Biochemist: What surface does this antibody Fv cover on its target, a cupin type-2 domain-containing protein from the TACK group? Numbering runs sequentially along each chain.

Target: MLSFQLDSLQSKELSKDVLVRLVHGTELTLNYFELKNQDVKIQFHTHPVEHLVVVLEGKLEFIFETQKLILKKKDCLFVPAKTRHTAQVINGPVKALEIYPAAKDEYYNK

Starting Fv: VH: EVQLQQSGAELVKPGASVKLSCTASGFNFQVSPMHWVKQRPEKGLEWIGRILPYNGKTKYDPKFQDKATITADTSSNTAYLQLSSLTSEDTAVYYCAGQEFFAMDYWGQGTTLTVSS VL: DIQMTQSPASLSASVGETVTITCRASGNIYGKLAWYQQKQGKSPQLLVYNANRLEDGVPSRFSGSGSGTQYSLKINSLQPEDFGSYYCQHYLSSPWTFGGGTKLEIK

Predicted complex (target, then binder):
Amino acid sequence: MLSFQLDSLQSKELSKDVLVRLVHGTELTLNYFELKNQDVKIQFHTHPVEHLVVVLEGKLEFIFETQKLILKKKDCLFVPAKTRHTAQVINGPVKALEIYPAAKDEYYNK
Amino acid sequence: EVQLQQSGAELVKPGASVKLSCTASGFNFQVSPMHWVKQRPEKGLEWIGRILPYNGKTKYDPKFQDKATITADTSSNTAYLQLSSLTSEDTAVYYCAGQEFFAMDYWGQGTTLTVSS
Amino acid sequence: DIQMTQSPASLSASVGETVTITCRASGNIYGKLAWYQQKQGKSPQLLVYNANRLEDGVPSRFSGSGSGTQYSLKINSLQPEDFGSYYCQHYLSSPWTFGGGTKLEIK
Repeated sequence: MLSFQLDSLQSKELSKDVLVRLVHGTELTLNYFELKNQDVKIQFHTHPVEHLVVVLEGKLEFIFETQKLILKKKDCLFVPAKTRHTAQVINGPVKALEIYPAAKDEYYNK
Repeated sequence: EVQLQQSGAELVKPGASVKLSCTASGFNFQVSPMHWVKQRPEKGLEWIGRILPYNGKTKYDPKFQDKATITADTSSNTAYLQLSSLTSEDTAVYYCAGQEFFAMDYWGQGTTLTVSS
Repeated sequence: DIQMTQSPASLSASVGETVTITCRASGNIYGKLAWYQQKQGKSPQLLVYNANRLEDGVPSRFSGSGSGTQYSLKINSLQPEDFGSYYCQHYLSSPWTFGGGTKLEIK
């Protein structure tokens, strides 16, 4: 069993005003991320796996090829595997969780 | 701040087993995978496997599955690599590396293993 | 398993030159790629993660790029301390694999 406090995790600054903190489980990885500035934008990208986003603070807009979704505190979103998307801060700072299958996830496992 | 301290050089005979250690400090050992990497003389790097210290679960490259056993002791923040049935092909430097974020962020100094008759 | 093909295997260059090392993955690795530097007699050190992010303390003359299956490391204006070996490595799925390495030598 493992318990931890999100704000006590070591952080890394990926780029200006973008912080991440990771916890690596057996089946899941958790990324606690902060977007500290109103003008933070995430470039279009895809992931090989489905992931769950949970917004803890602020408002974050997700932009898909077919639709846009705004998530605020306690809003959750499943992003399907291989789905091209981007995100931008609508009302910052944003604090959110991203939860996805661990690096040795099932559909890449040998 | 983060420090991975590996055990000293080993000279062993073929057929023996050896257990190498890697002690972490300044590193949240329980939530961060610990990896082992082999480097033979004049060869590149080979990923052996990794352990999740909090539950002891491991993954290995298939070619090391029957050679290596990775363990961890969270009370001493120490990961171990045991190598069995040693041959001259096991002569190498062995590194431990910590995964705090995305890649292997921190590396130990390496342990030289020499297998000689 | 995803295989990493790194080129060139060795490279001679002078201080002040710009060099590029390439790495190809046998399948899409979604930018889950690191570059490591290993100086003679030393441990590897992380230079670049997530294909294009510099590890803290790495000089800005290093840059990573690429996506999908094609990646590169560029070193502008080589310094004496840059000579050594360089390895790419994917971390998308088990097993993690390294490229064959590039030995960068002074001309």

Structural biologist: It covers the strands carrying target Lys12, Leu14 and Val20 to His24, adjoining loops, and a patch around Pro48 and Tyr108. The structures and binding changes are all computed, not measured.

Biochemist: The starting design is our baseline. Does heavy-chain p.Val31Asn + p.Phe101Tyr bind less well?

Structural biologist: No, it is predicted to bind about as well, so the baseline stays. Asn31 sits against target Leu2 and Val23, as valine does. Tyr101 keeps the backbone hydrogen bond to target His24 and adds bonds to the Gln10 and Ser11 backbones, without evident net benefit.

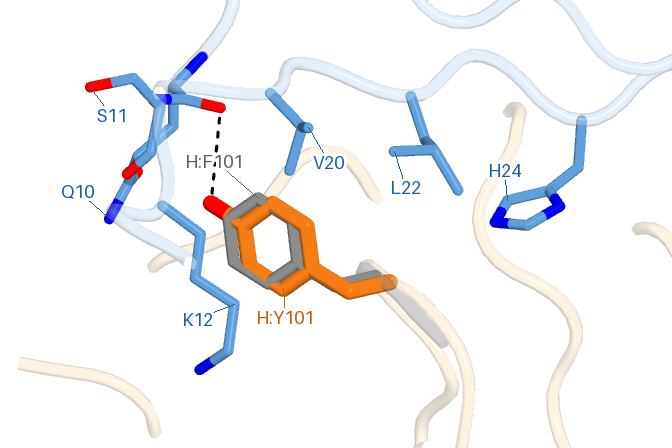
Heavy-chain p.Phe101Tyr beside target Gln10, Ser11 and Lys12, with the old side chain gray, the new one orange and target residues blue. Dashes in these pictures mark polar contacts in a single prediction; some don't hold up in repeat predictions, and the text doesn't count them.

Biochemist: Any binding penalty from light-chain p.Tyr30Val + p.Ser93Phe?

Structural biologist: None predicted, and no bonus, so neither is kept. Position 30 trades target Pro48 for Tyr108, while Phe93 extends serine's Tyr108 contact across target Ala103, Lys104 and Asp105. Gaining one ring may offset losing another.

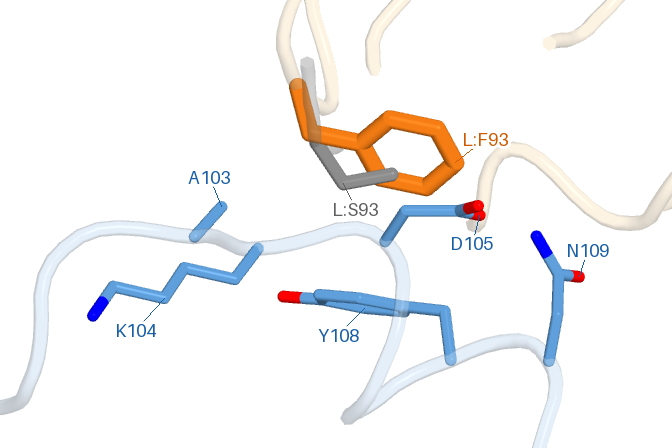
Light-chain p.Ser93Phe beside target Ala103, Lys104, Asp105 and Tyr108.

Biochemist: Does light-chain p.Tyr49Trp + p.Arg53Val retain, exceed or fall short of baseline binding?

Structural biologist: It falls far short in the prediction. In the baseline, framework Tyr49 rests on target Lys12 and Leu14, and Arg53 hydrogen-bonds to the Leu14 backbone. Tryptophan is bulkier and valine's side chain cannot make that bond, but the variant cannot be placed reliably, so the cause is uncertain.

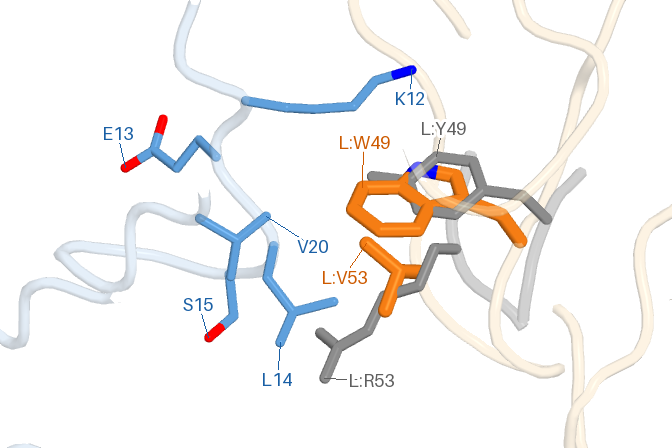
Light-chain p.Tyr49Trp + p.Arg53Val beside target Lys12, Leu14 and Ser15.

Biochemist: What is the expected effect of heavy-chain p.Lys57Arg + light-chain p.Tyr30Gln?

Structural biologist: It is expected to diminish binding greatly. The original lysine meets target Thr26 and the tyrosine meets target Pro48. Aromatic rings suit proline, so losing that pairing may matter, though there is no dependable structure to check.

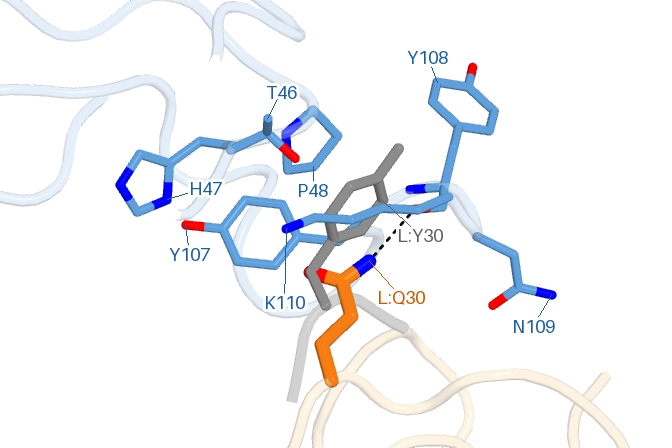
Light-chain p.Tyr30Gln beside target His47, Pro48 and Tyr108.

Biochemist: Does heavy-chain p.Gly26Arg + light-chain p.Arg53Gln bind less well than the baseline?

Structural biologist: No, modelled binding is about equal, and the baseline stands. Arg26 finds no lasting partner where glycine grazes target Gln10. Gln53 loses the hydrogen bond to target Leu14 and only brushes Leu14 and Ser15, suggesting that bond is dispensable.

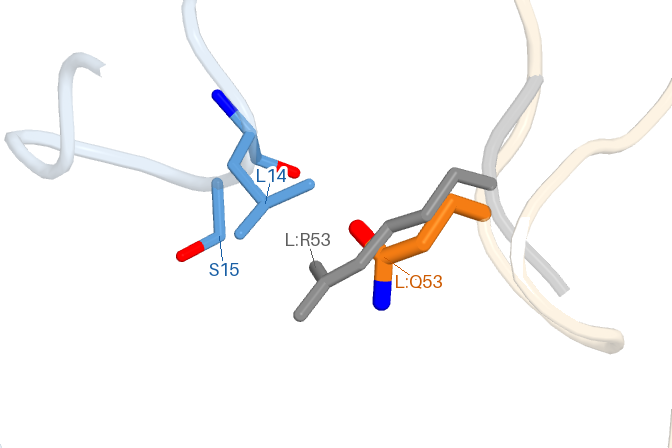
Light-chain p.Arg53Gln beside target Leu14 and Ser15.

Biochemist: Any penalty from heavy-chain p.Val31Ile + light-chain p.Ser93Val?

Structural biologist: None; it is a predicted bonus, and this becomes the baseline. Ile31 in CDR-H1 keeps target Leu2 and Val23, perhaps filling that hydrophobic patch better. Position 93 in CDR-L3 shifts from target Tyr108 to Lys104. Either substitution could be responsible.

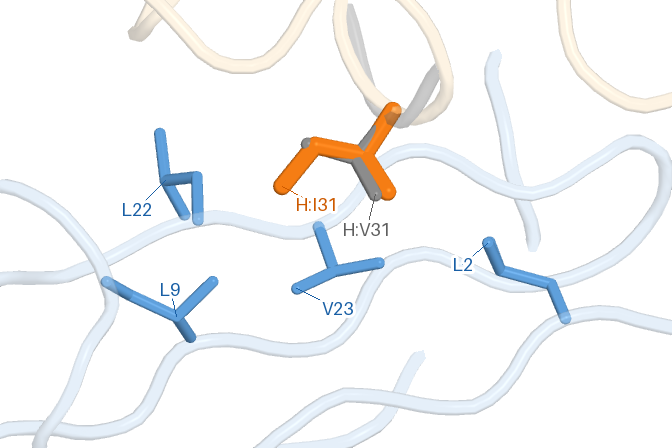
Heavy-chain p.Val31Ile beside target Leu2 and Val23.

Biochemist: Does heavy-chain p.Leu52Ile + p.Asp105Gly + light-chain p.Tyr30Trp retain, exceed or fall short of that baseline?

Structural biologist: Its computed binding falls short. Trp30 spreads from target Pro48 to Thr46, His47 and Lys82, but Ile52 only skims target Gly25 and Thr26, where leucine nestles. Gly105 loses a faint contact with target Lys12. Looser heavy-chain packing or a more flexible CDR-H3 might explain the loss.

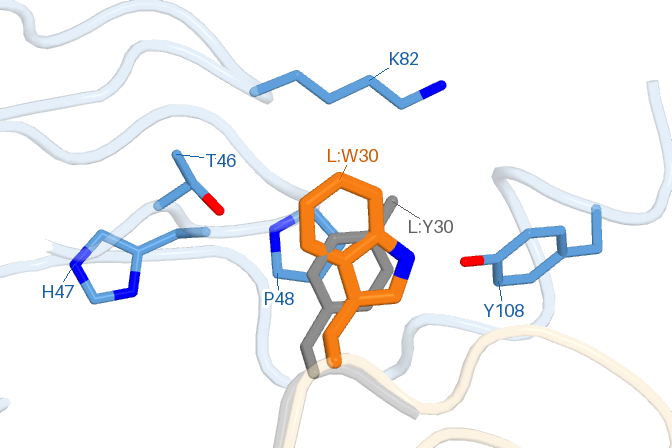
Light-chain p.Tyr30Trp beside target Thr46, His47, Pro48 and Lys82.

Biochemist: What should we expect from heavy-chain p.Pro33Val + light-chain p.Arg53Lys + p.Val93Ser?

Structural biologist: Essentially no effect on predicted binding, so the baseline holds. Val33 still meets target His24, and Ser93 still meets target Lys104. Lys53 gives up the bond to the target Leu14 backbone, which again looks optional.

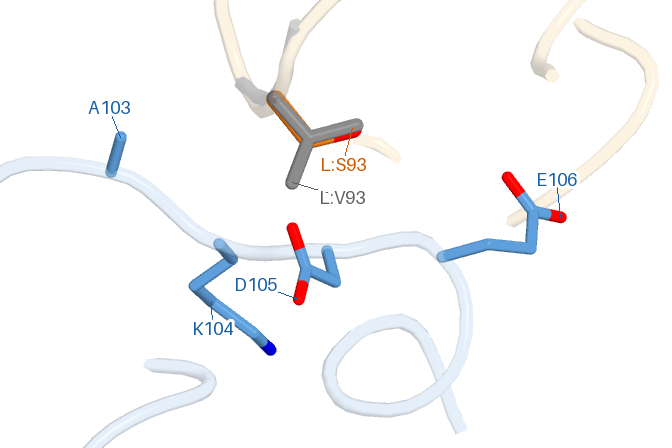
Light-chain p.Val93Ser beside target Ala103, Lys104 and Asp105.

Biochemist: Does heavy-chain p.Phe27Trp + p.Gln99Ala bind less well?

Structural biologist: Yes, far less well by prediction. Neither residue at 27 engages the target steadily, and both at 99 merely graze target His24, so direct contacts do not explain it. Heavy-chain Gln30 loses target Leu2 and heavy-chain Ile31 loses target Val23, hinting at a displaced CDR-H1.

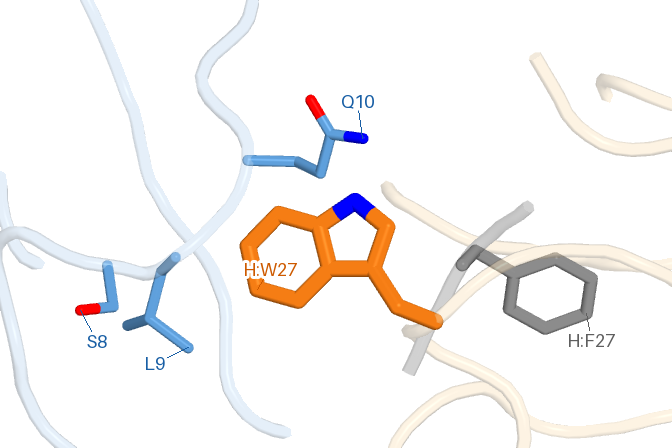
Heavy-chain p.Phe27Trp beside target Ser8, Leu9 and Gln10.

Biochemist: Any penalty from light-chain p.Gly27Ser + p.Tyr49Gln?

Structural biologist: Yes, a predicted penalty. Position 27 stays off the interface, while Gln49 loses target Leu14 and scarcely reaches Lys12. Light-chain Arg53 also comes against that lysine, bringing positive charges together. Lost aromatic packing and repulsion are both plausible causes.

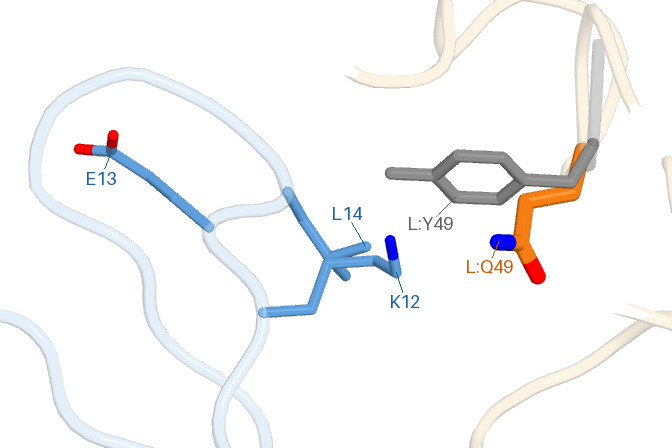
Light-chain p.Tyr49Gln beside target Lys12, Glu13 and Leu14.

Biochemist: Does heavy-chain p.Lys57Arg + p.Lys59Phe retain, exceed or fall short of baseline binding?

Structural biologist: It exceeds it in the model and becomes the baseline. Both CDR-H2 lysines make only glancing contacts in the outgoing baseline. Now Arg57 lies against target Thr26, despite the like charge of target Lys104 nearby, and Phe59 rests on Lys104, possibly along its hydrocarbon stem. Light-chain Ser94 gains a backbone hydrogen bond with target Ala103, and heavy-chain Gln99 settles against target His24. Since Arg57 is tolerated here, suspicion for its earlier loss leans toward light-chain p.Tyr30Gln.

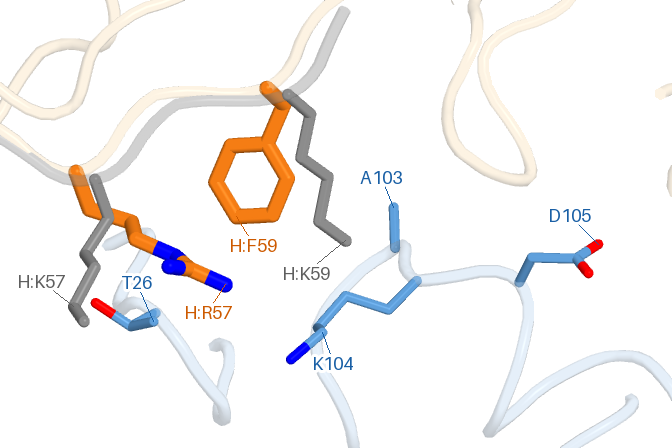
Heavy-chain p.Lys57Arg + p.Lys59Phe beside target Thr26, Ala103 and Lys104.

Biochemist: What is the expected effect of heavy-chain p.Leu52Arg + p.Asp105Glu + light-chain p.Tyr49Arg?

Structural biologist: Binding is expected to drop sharply, and no trustworthy arrangement emerges. In the baseline, Leu52 covers target Gly25 and Thr26, Asp105 brushes target Lys12, and Tyr49 covers target Lys12 and Leu14. Arginines may suit these packing sites poorly, especially beside a lysine.

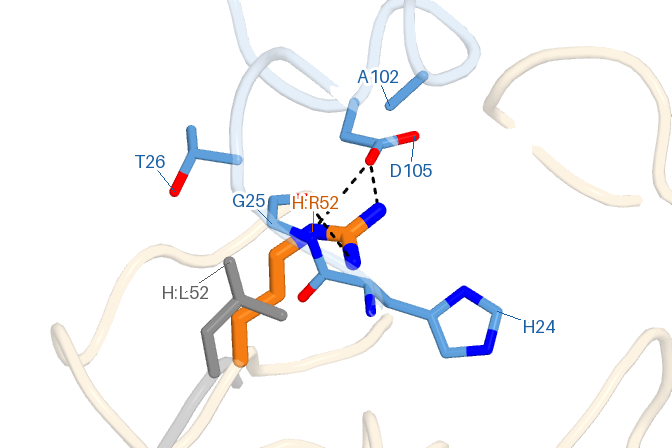
Heavy-chain p.Leu52Arg beside target His24, Gly25 and Thr26.

Biochemist: Does light-chain p.Tyr30Val + p.Val93Phe bind less well than the baseline?

Structural biologist: Yes, predicted binding is much weaker. Val30 loses tyrosine's hold on target His47 and Pro48. Phe93 touches only target Lys104, whereas valine here also reaches Asp105 and Tyr108, and the bond from light-chain Ser94 to target Ala103 disappears. The same residues are neutral in the starting design, so their fit seems to depend on the surroundings, perhaps including heavy-chain Phe59.

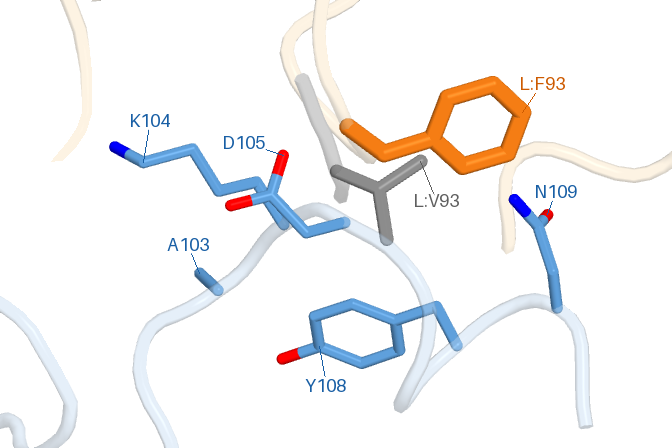
Light-chain p.Val93Phe beside target Ala103, Lys104, Asp105 and Tyr108.

Biochemist: Any penalty from heavy-chain p.Leu52His + p.Thr58Ser + light-chain p.Arg53Lys?

Structural biologist: None; the model gives a bonus, making this the baseline. His52 keeps leucine's contact with target Thr26 and hydrogen-bonds to the His24 backbone, which leucine's side chain cannot do. Heavy-chain Tyr54 gains a bond to the target Thr26 backbone, and heavy-chain Arg57 a salt bridge with target Glu27. Position 58 has no steady contact either way, while Lys53 leans on target Leu14, which arginine only skims here. The polar network is an appealing explanation, but no substitution is tested alone.

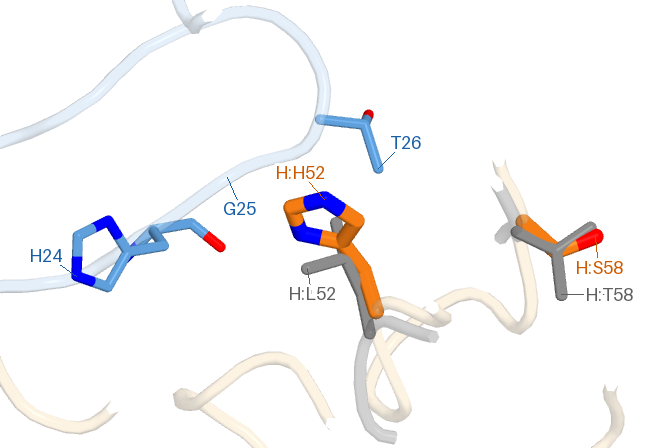
Heavy-chain p.Leu52His + p.Thr58Ser beside target His24, Gly25 and Thr26.

Biochemist: Does heavy-chain p.Ile31Val + p.Gln99Thr + p.Phe101Glu retain, exceed or fall short of that baseline?

Structural biologist: Its predicted binding falls far short, with no reliable complex. In the baseline, Ile31 meets target Leu2, Val23 and His24, Gln99 meets that same histidine, and Phe101 spans target Gln10 to Lys12 and Leu22. Replacing that ring with a charge is a likely cost, though the other substitutions may contribute.

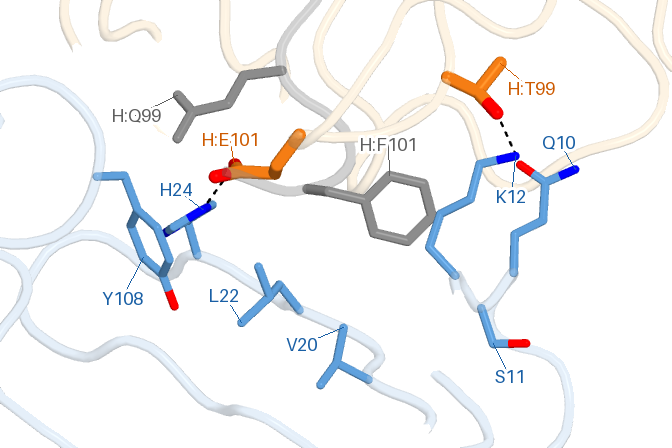
Heavy-chain p.Gln99Thr + p.Phe101Glu beside target Gln10, Lys12, Leu22 and His24.

Biochemist: Which design is best overall?

Structural biologist: The one carrying heavy-chain p.Val31Ile + p.Leu52His + p.Lys57Arg + p.Thr58Ser + p.Lys59Phe and light-chain p.Arg53Lys + p.Ser93Val. It is predicted to bind far better than the start, with a confidently modelled interface.

Its sequence: VH: EVQLQQSGAELVKPGASVKLSCTASGFNFQISPMHWVKQRPEKGLEWIGRIHPYNGRSFYDPKFQDKATITADTSSNTAYLQLSSLTSEDTAVYYCAGQEFFAMDYWGQGTTLTVSS VL: DIQMTQSPASLSASVGETVTITCRASGNIYGKLAWYQQKQGKSPQLLVYNANKLEDGVPSRFSGSGSGTQYSLKINSLQPEDFGSYYCQHYLVSPWTFGGGTKLEIK

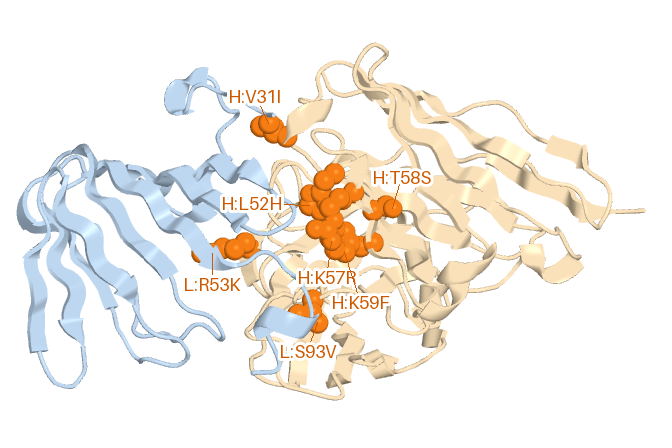
The whole final complex, with the target pale blue, the binder pale orange and side chains that differ from the start as orange spheres.

Biochemist: What does this target want from a binder?

Structural biologist: The predictions favor aromatic cover over its strands: heavy-chain Phe or Tyr at 101 and light-chain Tyr49, with heavy-chain Ile31 adding hydrophobic contact at target Leu2 and Val23. Heavy-chain Phe102 on target Leu14, Val20 and Leu22, and light-chain Glu55 paired with target Lys12, also belong to this interface, though neither is varied.

Along target His24 to Glu27, they favor side chains that both pack and make polar bonds, as heavy-chain His52, Tyr54 and Arg57 do. Around target Lys104, they favor nonpolar contact from heavy-chain Phe59 and a compact light-chain Val93, with light-chain Tyr30 kept on target Pro48.

They argue against replacing light-chain Tyr49, putting charge at heavy-chain 52 or 101, or altering heavy-chain Phe27 and Gln99 together. Each preference is inferred from combined substitutions, and a pair tolerated in one design can be costly in another.